Nanobody Variants Against a Bacterial Response Regulator

The starting design is a nanobody that sits against a largely helical face of a response regulator from a bacterial candidate phylum.

Target: MSTILVVEDEQNLNEAYQMILKHHGHKVLAAYDGNEALDITNDVEPDLILLDLRMPQMGGVEFLKQYDLKKNHPNVKVVIFSNLDTQHEIDEAYRLGADKYMLKAWASPKELIQLVDTLLRQKK

Starting design: EVQLVESGGGLVQPGRSLTLSCAASGFTISGLYLGWYRQAPGKQRELVAAIYGDTIAYADSVKGRFTISRDNAKNSIYLQMNSLRPEDTALYYCAAFDYAIIQFYWGQGTQVTVSS

This is the structural model for those sequences.
Amino acid sequence: MSTILVVEDEQNLNEAYQMILKHHGHKVLAAYDGNEALDITNDVEPDLILLDLRMPQMGGVEFLKQYDLKKNHPNVKVVIFSNLDTQHEIDEAYRLGADKYMLKAWASPKELIQLVDTLLRQKK
Amino acid sequence: EVQLVESGGGLVQPGRSLTLSCAASGFTISGLYLGWYRQAPGKQRELVAAIYGDTIAYADSVKGRFTISRDNAKNSIYLQMNSLRPEDTALYYCAAFDYAIIQFYWGQGTQVTVSS
């Protein structure tokens, strides 16, 4: 059992992904913007973060800058799970320590779960 | 044409029961995230119950009183509502999530009114 934080600003979408991940045996926490994600991660370190880049208030790139994976959270895996991002945003997320990028539109629940499980088995 | 059509709403007294039904057409519900949502006047829409595979979730306010189910052969989703309270008064929506296009399909809603 691993703990996954879902960071997604659309409530219905966030709830649907939570259910998919719970169905496959994960403990799931939810944040609806980058500020909430920072607040939750002050109290709990997840094993993996599913992170949308485009959110109101604080987006995913700004979250990654403040969370500082390499310095403060080297064991946390990050999947950018997003649509309609520019190549610049994707490159910046990788520079900040994201492990993988997956387009929502190309990922079935099976493909999402396979990626998540693969990353959770890898040591960082 | 993709549709979800809710039925079974109505006016009932507190403590009574209702069964809501949702018929899906234009797509197969098997394997999808399916949910019942509700919206009371002046409030935001909220999840009531959801089902995905063999995993079911309920809002705390309805646990033990409401039961979600599906019938894949009839391509339909149900909500059994027992011990209804005035606070359950709302427009109830059936929803399905299509992860291939990252889109929710919504019905038009069926009104449930619980009043003494």
């Amino acid at each position: 059992m691993s703990t996954i934080l879902v960071v997604e600003d659309e409530q219905n979408l966030n709830e649907a992904y939570q259910m998919i991940l719970k169905h496959h045996g994960h403990k799931v926490l939810a944040a609806y913007d980058g500020n909430e994600a920072l607040d939750i991660t002050n109290d709990v370190e997840p094993d993996l973060i599913l992170l949308d880049l485009r959110m109101p208030q604080m987006g995913g790139v700004e979250f990654l800058k403040q969370y500082d994976l390499k310095k403060n959270h080297p064991n946390v895996k990050v999947v950018i799970f997003s649509n309609l991002d520019t190549q610049h945003e994707i490159d910046e997320a990788y520079r900040l320590g994201a492990d993988k990028y997956m387009l929502k539109a190309w990922a079935s629940p099976k493909e999402l779960i396979q990626l998540v499980d693969t990353l959770l088995r890898q040591k960082k | 044409e993709v549709q979800l059509v809710e039925s079974g709403g109505g006016l009932v007294q507190p403590g009574r029961s209702l069964t809501l039904s949702c018929a899906a057409s234009g797509f197969t519900i098997s394997g999808l995230y399916l949910g019942w949502y509700r919206q009371a006047p002046g409030k935001q829409r909220e999840l009531v119950a959801a089902i995905y595979g063999d995993t079911i979730a309920y809002a705390d306010s309805v646990k033990g009183r409401f039961t979600i189910s599906r019938d894949n052969a009839k391509n339909s989703i149900y909500l059994q509502m027992n011990s209804l309270r005035p606070e359950d008064t709302a427009l109830y929506y059936c929803a399905a999530f299509d992860y291939a296009i990252i889109q929710f399909y919504w019905g038009q809603g069926t009104q449930v009114t619980v009043s003494s």

Residues are numbered sequentially along each chain, without an antibody scheme. The binder's CDR1 and CDR2 cover target Ala16, Met19, Ile20 and His23. CDR3 spans from target Asn12, Leu13 and Tyr17 to the stretch between Lys104 and Pro109, while the framework meets target Asn12 and Glu15. Every structure and binding effect here is computed rather than measured. Each round makes replacements in the best design so far and is judged against it.

Round 1. Q: Binder Asp54 and Thr55 hydrogen-bond to target His23, Thr55 also touches target Met19, and binder Tyr99 rests on target Ser108 and Pro109. Would D54L+T55Q+Y99L be preferred over the starting design? A: No, the start is predicted to bind better. The variant has no reliable pose. Losing hydrogen bonds or the aromatic ring could be responsible, but the three replacements cannot be separated.

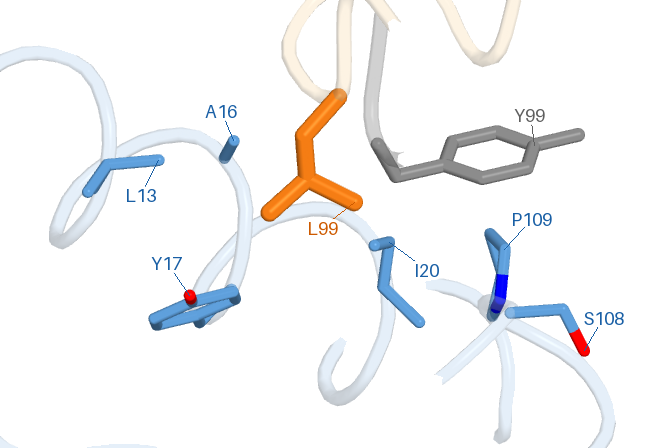
Y99L, with the old side chain gray, the new one orange, and target residues including Tyr17, Ile20 and Pro109 blue. In every panel, a dashed line is a polar contact in that particular model; the description keeps to bonds found in a majority of the models.

Round 2. Q: Ala100 in CDR3 only grazes target Ala105. Can I order A100L without worrying about losing binding? A: Yes, predicted binding holds steady. Leucine also just brushes Ala105, so its extra carbons apparently bury little surface. Alanine stays.

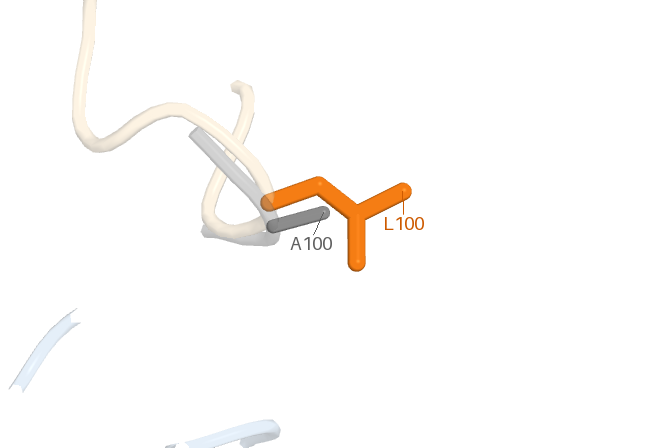
A100L, with no target residue close enough to draw.

Round 3. Q: Tyr99 in CDR3 lies against target Ser108 and Pro109. Is binding increased, decreased or unchanged by Y99D? A: Decreased, by prediction. The variant cannot be placed with confidence. A short, charged aspartate is probably a poor substitute for a broad ring against proline.

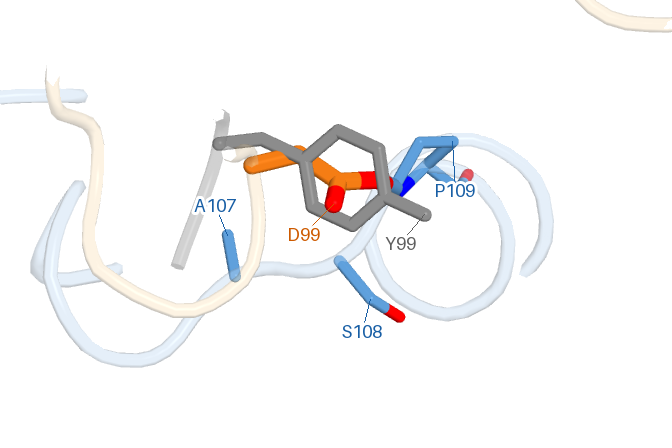
Y99D near target Ala107, Ser108 and Pro109.

Round 4. Q: Would Y99S, which puts serine where the same tyrosine meets target Ser108 and Pro109, be preferred? A: No, the start is expected to bind better. Again no dependable pose emerges. Serine is neutral, which suggests that the lost tyrosine matters apart from any added charge.

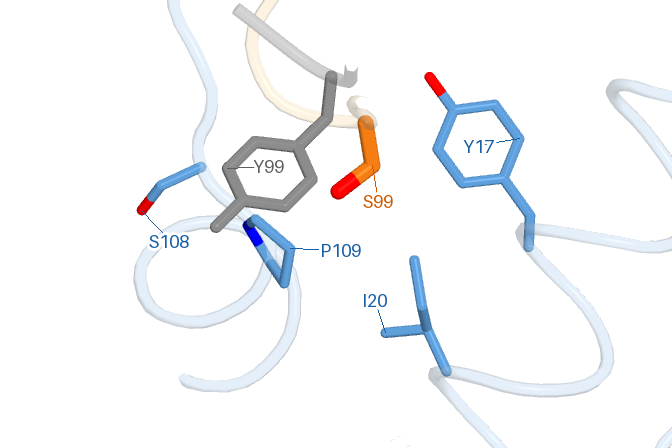
Y99S laid onto the earlier pose, near target Tyr17, Ile20, Ser108 and Pro109.

Round 5. Q: Tyr52 in CDR2 touches target Met19, Ile20 and His23, and its backbone hydrogen-bonds to that histidine. Can I order Y52V without risking binding? A: No, computed binding drops. The pose is uncertain, but valine is plausibly too short to cover this stretch of helix.

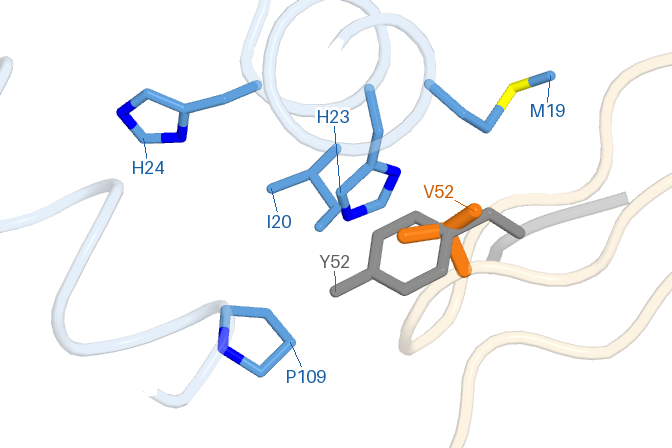
Y52V near target Met19, Ile20 and His23.

Round 6. Q: Y52F keeps the ring that meets target Met19, Ile20 and His23 but removes its hydroxyl. Does binding increase, decrease or stay unchanged? A: It is predicted to decrease, and no clear pose forms. A ring alone seems insufficient, although the starting contacts do not explain why the hydroxyl matters.

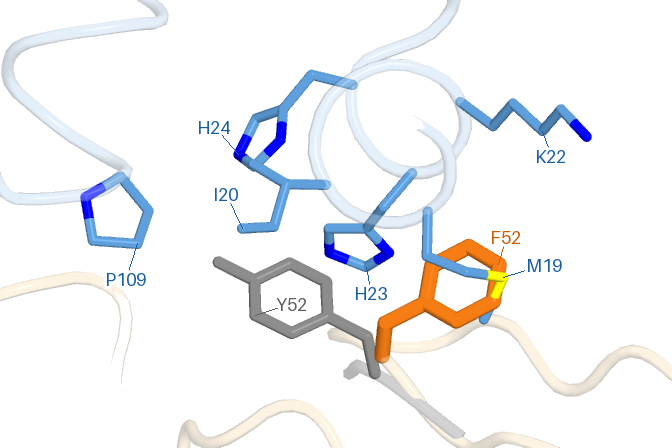
Y52F laid onto the earlier pose, near target Met19, Ile20 and His23.

Round 7. Q: Tyr33 in CDR1 sits on target Ala16 and Met19. Would Y33F be preferred for engaging the target? A: Yes, it is predicted to bind better and is carried forward. Phe33 touches target Ala16 and Ile20, a nonpolar patch that may favor a ring without a hydroxyl. In the framework, Tyr37 gains a hydrogen bond to the backbone of target Asn12, and the Arg45 backbone gains one to target Gln11. Meanwhile, binder Tyr52 loses its packing against target Met19 and His23, and binder Asp54 loses its bond to His23.

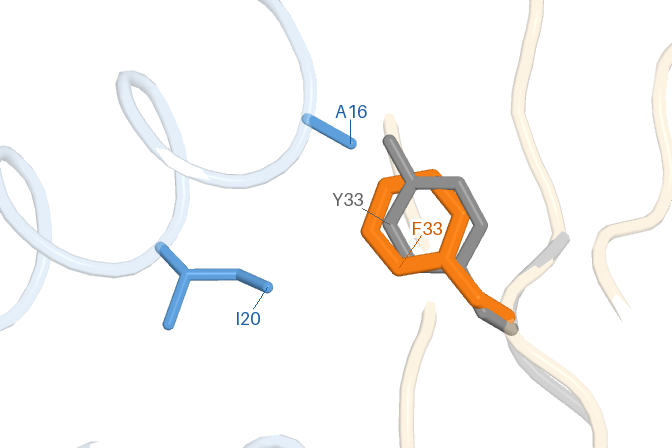
Y33F near target Ala16 and Ile20, with the old binder laid onto the new pose.

Round 8. Q: Phe97 in CDR3 now touches only target Leu13. Can I order F97Y without losing binding? A: Yes, binding is expected to improve, and this becomes the best design so far. Tyr97 still touches Leu13, while binder Tyr99 trades target Pro109 for Ala107. The new hydroxyl has no evident partner, so the contacts leave the gain unexplained.

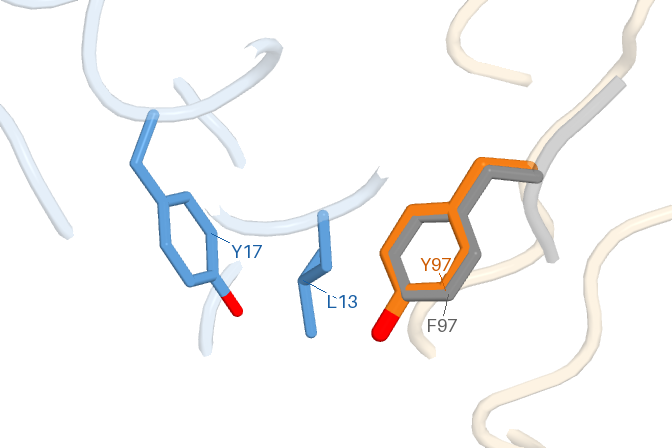
F97Y near target Leu13 and Tyr17.

Round 9. Q: Ala57 in CDR2 lies against target Met19 and His23. Is binding increased, decreased or unchanged by A57K? A: Greatly decreased, in the prediction. No trustworthy pose remains. A long, positive lysine may crowd the helix or be repelled by nearby target Lys22.

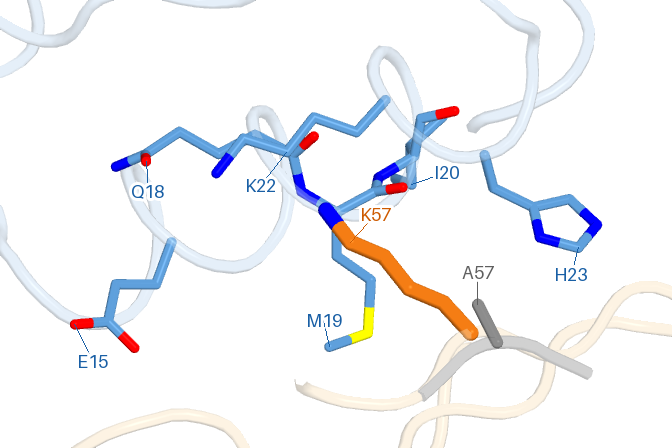
A57K laid onto the earlier pose, near target Met19, Lys22 and His23.

Round 10. Q: Binder Ala57 touches target Met19 and His23, binder Tyr97 touches target Leu13, and Ile102 in CDR3 touches target Lys104 and Ala105. Would A57D+Y97F+I102Q be preferred? A: Yes, modelled binding improves, and all three are carried forward. The pose shifts. Asp57 keeps the Met19 contact and forms a salt bridge with target Lys22. Phe97 covers target Leu13, Ala16 and Tyr17, and Gln102 hydrogen-bonds to target Tyr17 and the Lys104 backbone. Binder Phe33, Ala50 and Tyr52 gather around target Met19, though some framework hydrogen bonds disappear. The new polar pairings plausibly help, but no single replacement can take the credit.

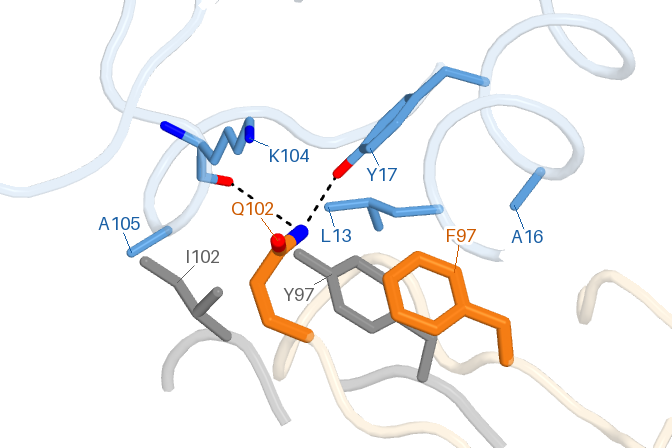
Y97F+I102Q near target Leu13, Ala16, Tyr17, Lys104 and Ala105.

Round 11. Q: Binder Tyr99 now nestles among target Ala16, Tyr17, Ile20 and Pro109, hydrogen-bonding to the Ala16 backbone. Can I order Y99F without worry? A: No, binding is predicted to drop. Phenylalanine keeps those neighbors but lacks the bond, and binder Phe97 loses contact with target Tyr17. The hydroxyl probably anchors the ring.

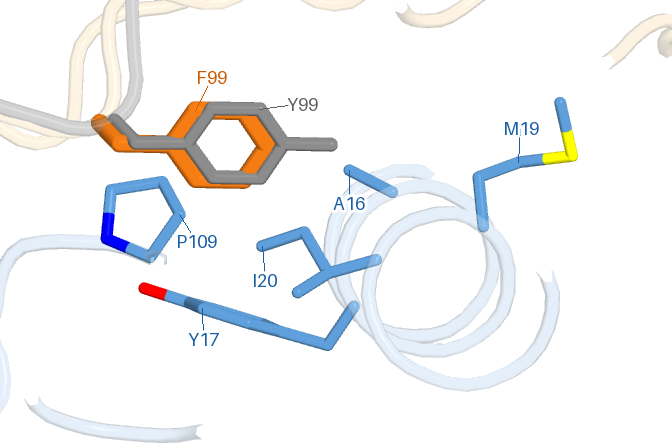
Y99F near target Ala16, Tyr17, Ile20 and Pro109.

Round 12. Q: Gly53 in CDR2 hardly reaches target His23. Does G53L increase binding, decrease it or leave it unchanged? A: Predicted binding increases, and the replacement is kept. Leu53 rests against His23, likely burying ring surface that glycine, with no side chain, leaves exposed.

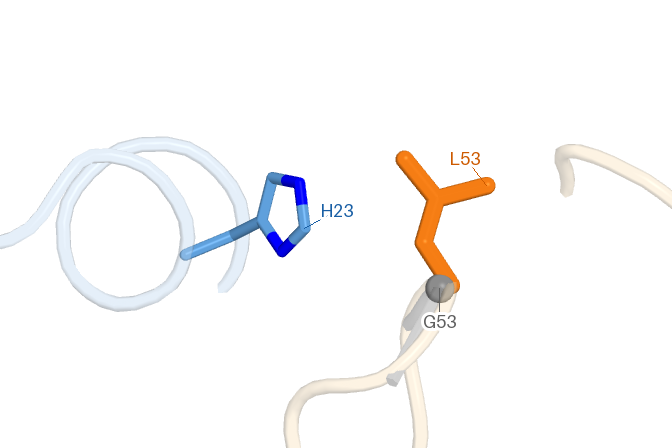
G53L near target His23.

Round 13. Q: Thr28 in CDR1 has no lasting contact with the target. Would T28S be preferred? A: No, neither is predicted to bind better. Serine makes no consistent contact either, so the missing methyl group presumably matters little. Threonine stays.

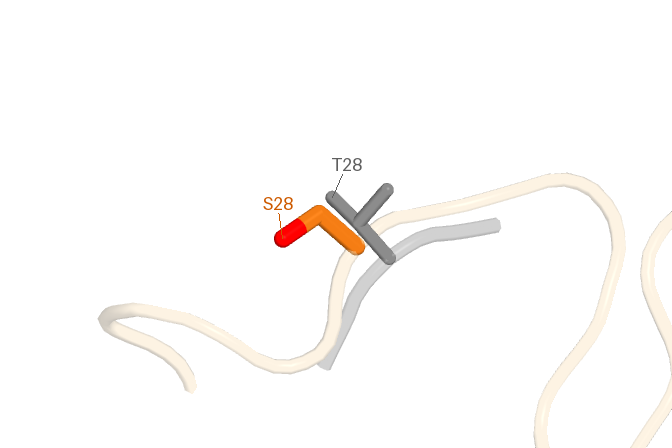
T28S, with no target residue close enough to draw.

Round 14. Q: Binder Phe97 covers target Leu13, Ala16 and Tyr17. Can I order F97L and keep binding? A: No, binding is expected to fall. Leucine reaches only Leu13, and binder Tyr37 and Leu47 lose their contacts with target Glu15. Although binder Tyr52 gains a hydrogen bond to target His24, the smaller side chain seems to leave too much of the patch uncovered.

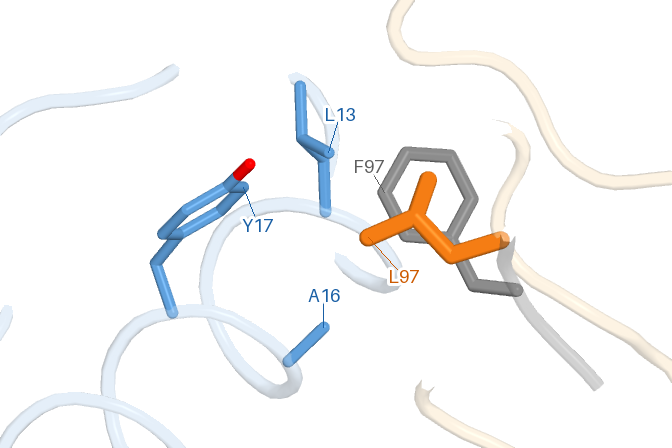
F97L near target Leu13, Ala16 and Tyr17.

Round 15. Q: With binder Phe97 on target Leu13, Ala16 and Tyr17 in the current pose, is binding increased, decreased or unchanged by F97Y? A: Unchanged, as computed, so phenylalanine stays. Tyr97 keeps the packing and hydrogen-bonds to target Tyr17, but binder Gln102 loses its own bond to that residue. The exchange may cancel out. Comparison with round 8 shows that a replacement's value depends on its surroundings.

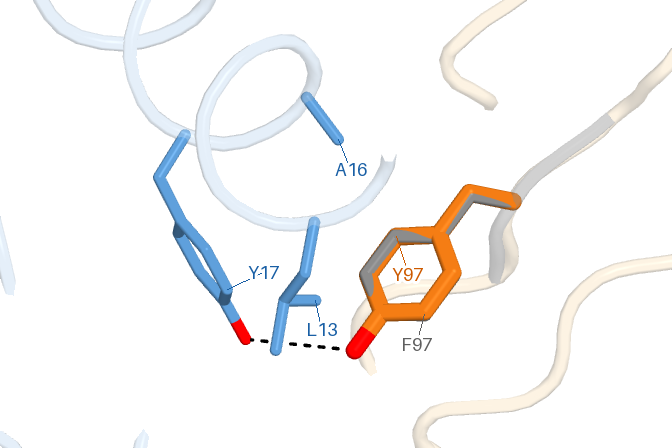
F97Y near target Leu13, Ala16 and Tyr17.

Round 16. Q: Phe104 in CDR3 leans on target Asn12 and Leu13. Would F104R be preferred? A: No, the best design so far is predicted to bind far better. The variant finds no convincing pose. Arginine probably brings a charge against nonpolar Leu13, where shedding water is costly.

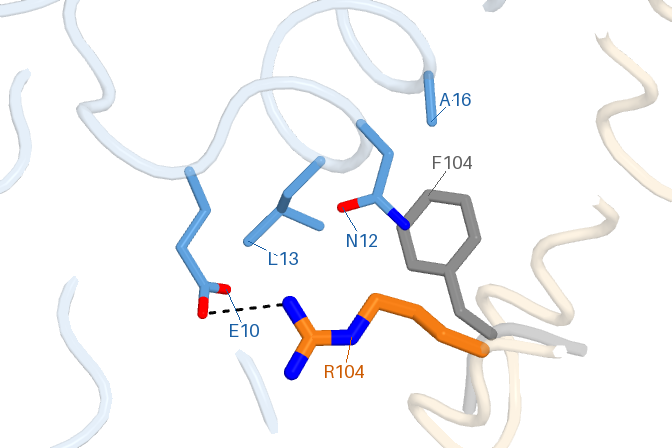
F104R near target Glu10, Asn12, Leu13 and Ala16.

Round 17. Q: Binder Tyr99 bonds to the backbone of target Ala16 and touches target Tyr17, Ile20 and Pro109. Can I safely order Y99M? A: No, modelled binding declines. Methionine gains target Phe81, Ala107, Ser108 and Leu112 as neighbors but leaves Ala16 and loses the hydrogen bond. Wider contact from a flexible chain apparently cannot replace an anchored ring.

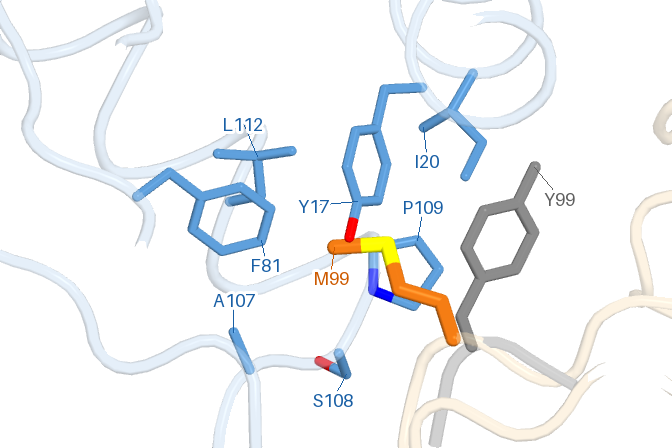
Y99M near target Tyr17, Ile20, Phe81, Pro109 and Leu112.

Round 18. Q: F104H changes the binder ring that meets target Asn12 and Leu13. Does binding increase, decrease or stay unchanged? A: It is predicted to decrease. Histidine touches the same residues, so the contacts alone give no explanation. Its smaller, more polar ring may suit Leu13 less well.

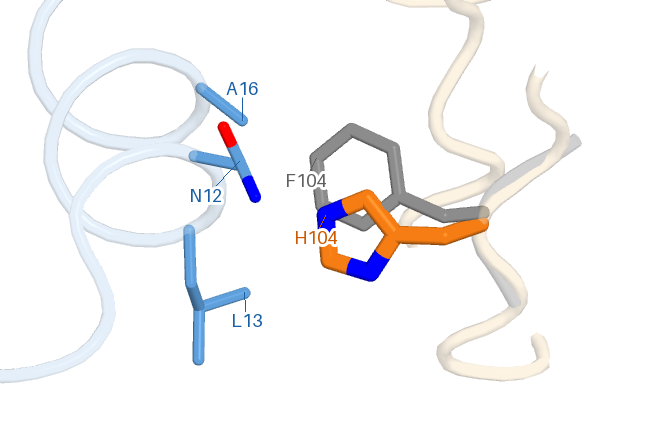
F104H near target Asn12, Leu13 and Ala16.

Round 19. Q: Binder Ala100 still only skims target Ala105. Would A100Y be preferred? A: No, the best design so far is expected to bind far better. Tyr100 scarcely meets the target, yet binder Tyr99 loses its bond to the target Ala16 backbone, binder Tyr37 its bond to target Glu15, and binder Thr55 its contact with target Lys22. Since leucine is tolerated in the starting design, the bulkier ring may act indirectly, disturbing how CDR3 sits in this pose.

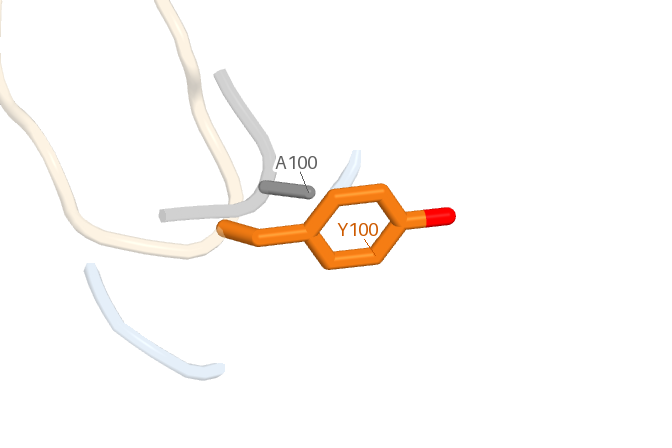
A100Y, with no target residue close enough to draw.

The best design overall comes from round 12. It carries Y33F+G53L+A57D+I102Q and is predicted to bind far better than the start, with a confidently modelled interface.

Final design: EVQLVESGGGLVQPGRSLTLSCAASGFTISGLFLGWYRQAPGKQRELVAAIYLDTIDYADSVKGRFTISRDNAKNSIYLQMNSLRPEDTALYYCAAFDYAIQQFYWGQGTQVTVSS

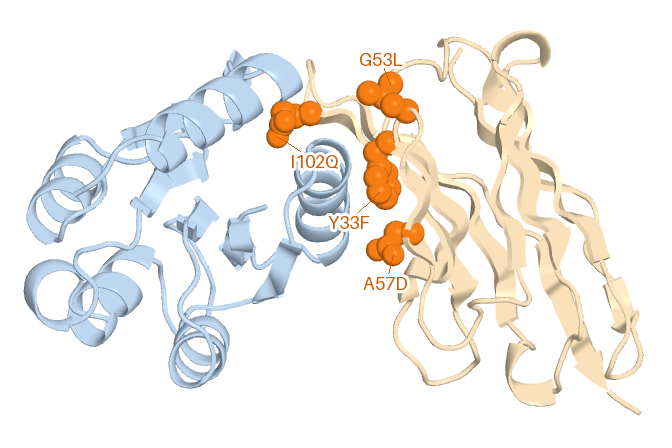
The final complex, with the target pale blue, the binder pale orange and side chains that differ from the start as orange spheres.

The predictions favor a binder that covers the target helix from Asn12 to His23 with aromatic rings, supported by polar pairings. In the binder, that means phenylalanine at 33 and 104, phenylalanine or tyrosine at 97, and tyrosine at 52 and 99, the latter bonded to the target Ala16 backbone. Binder Leu53 adds packing against target His23, beside hydrogen bonds from binder Asp54 and Thr55. Binder Asp57, paired with target Lys22, and Gln102, paired with target Tyr17, are favored as part of a joint change.

The predictions argue against lysine at binder position 57, arginine or histidine at 104, tyrosine at 100, nonaromatic side chains at 52, 97 or 99, and removal of the hydroxyl at 52 or 99.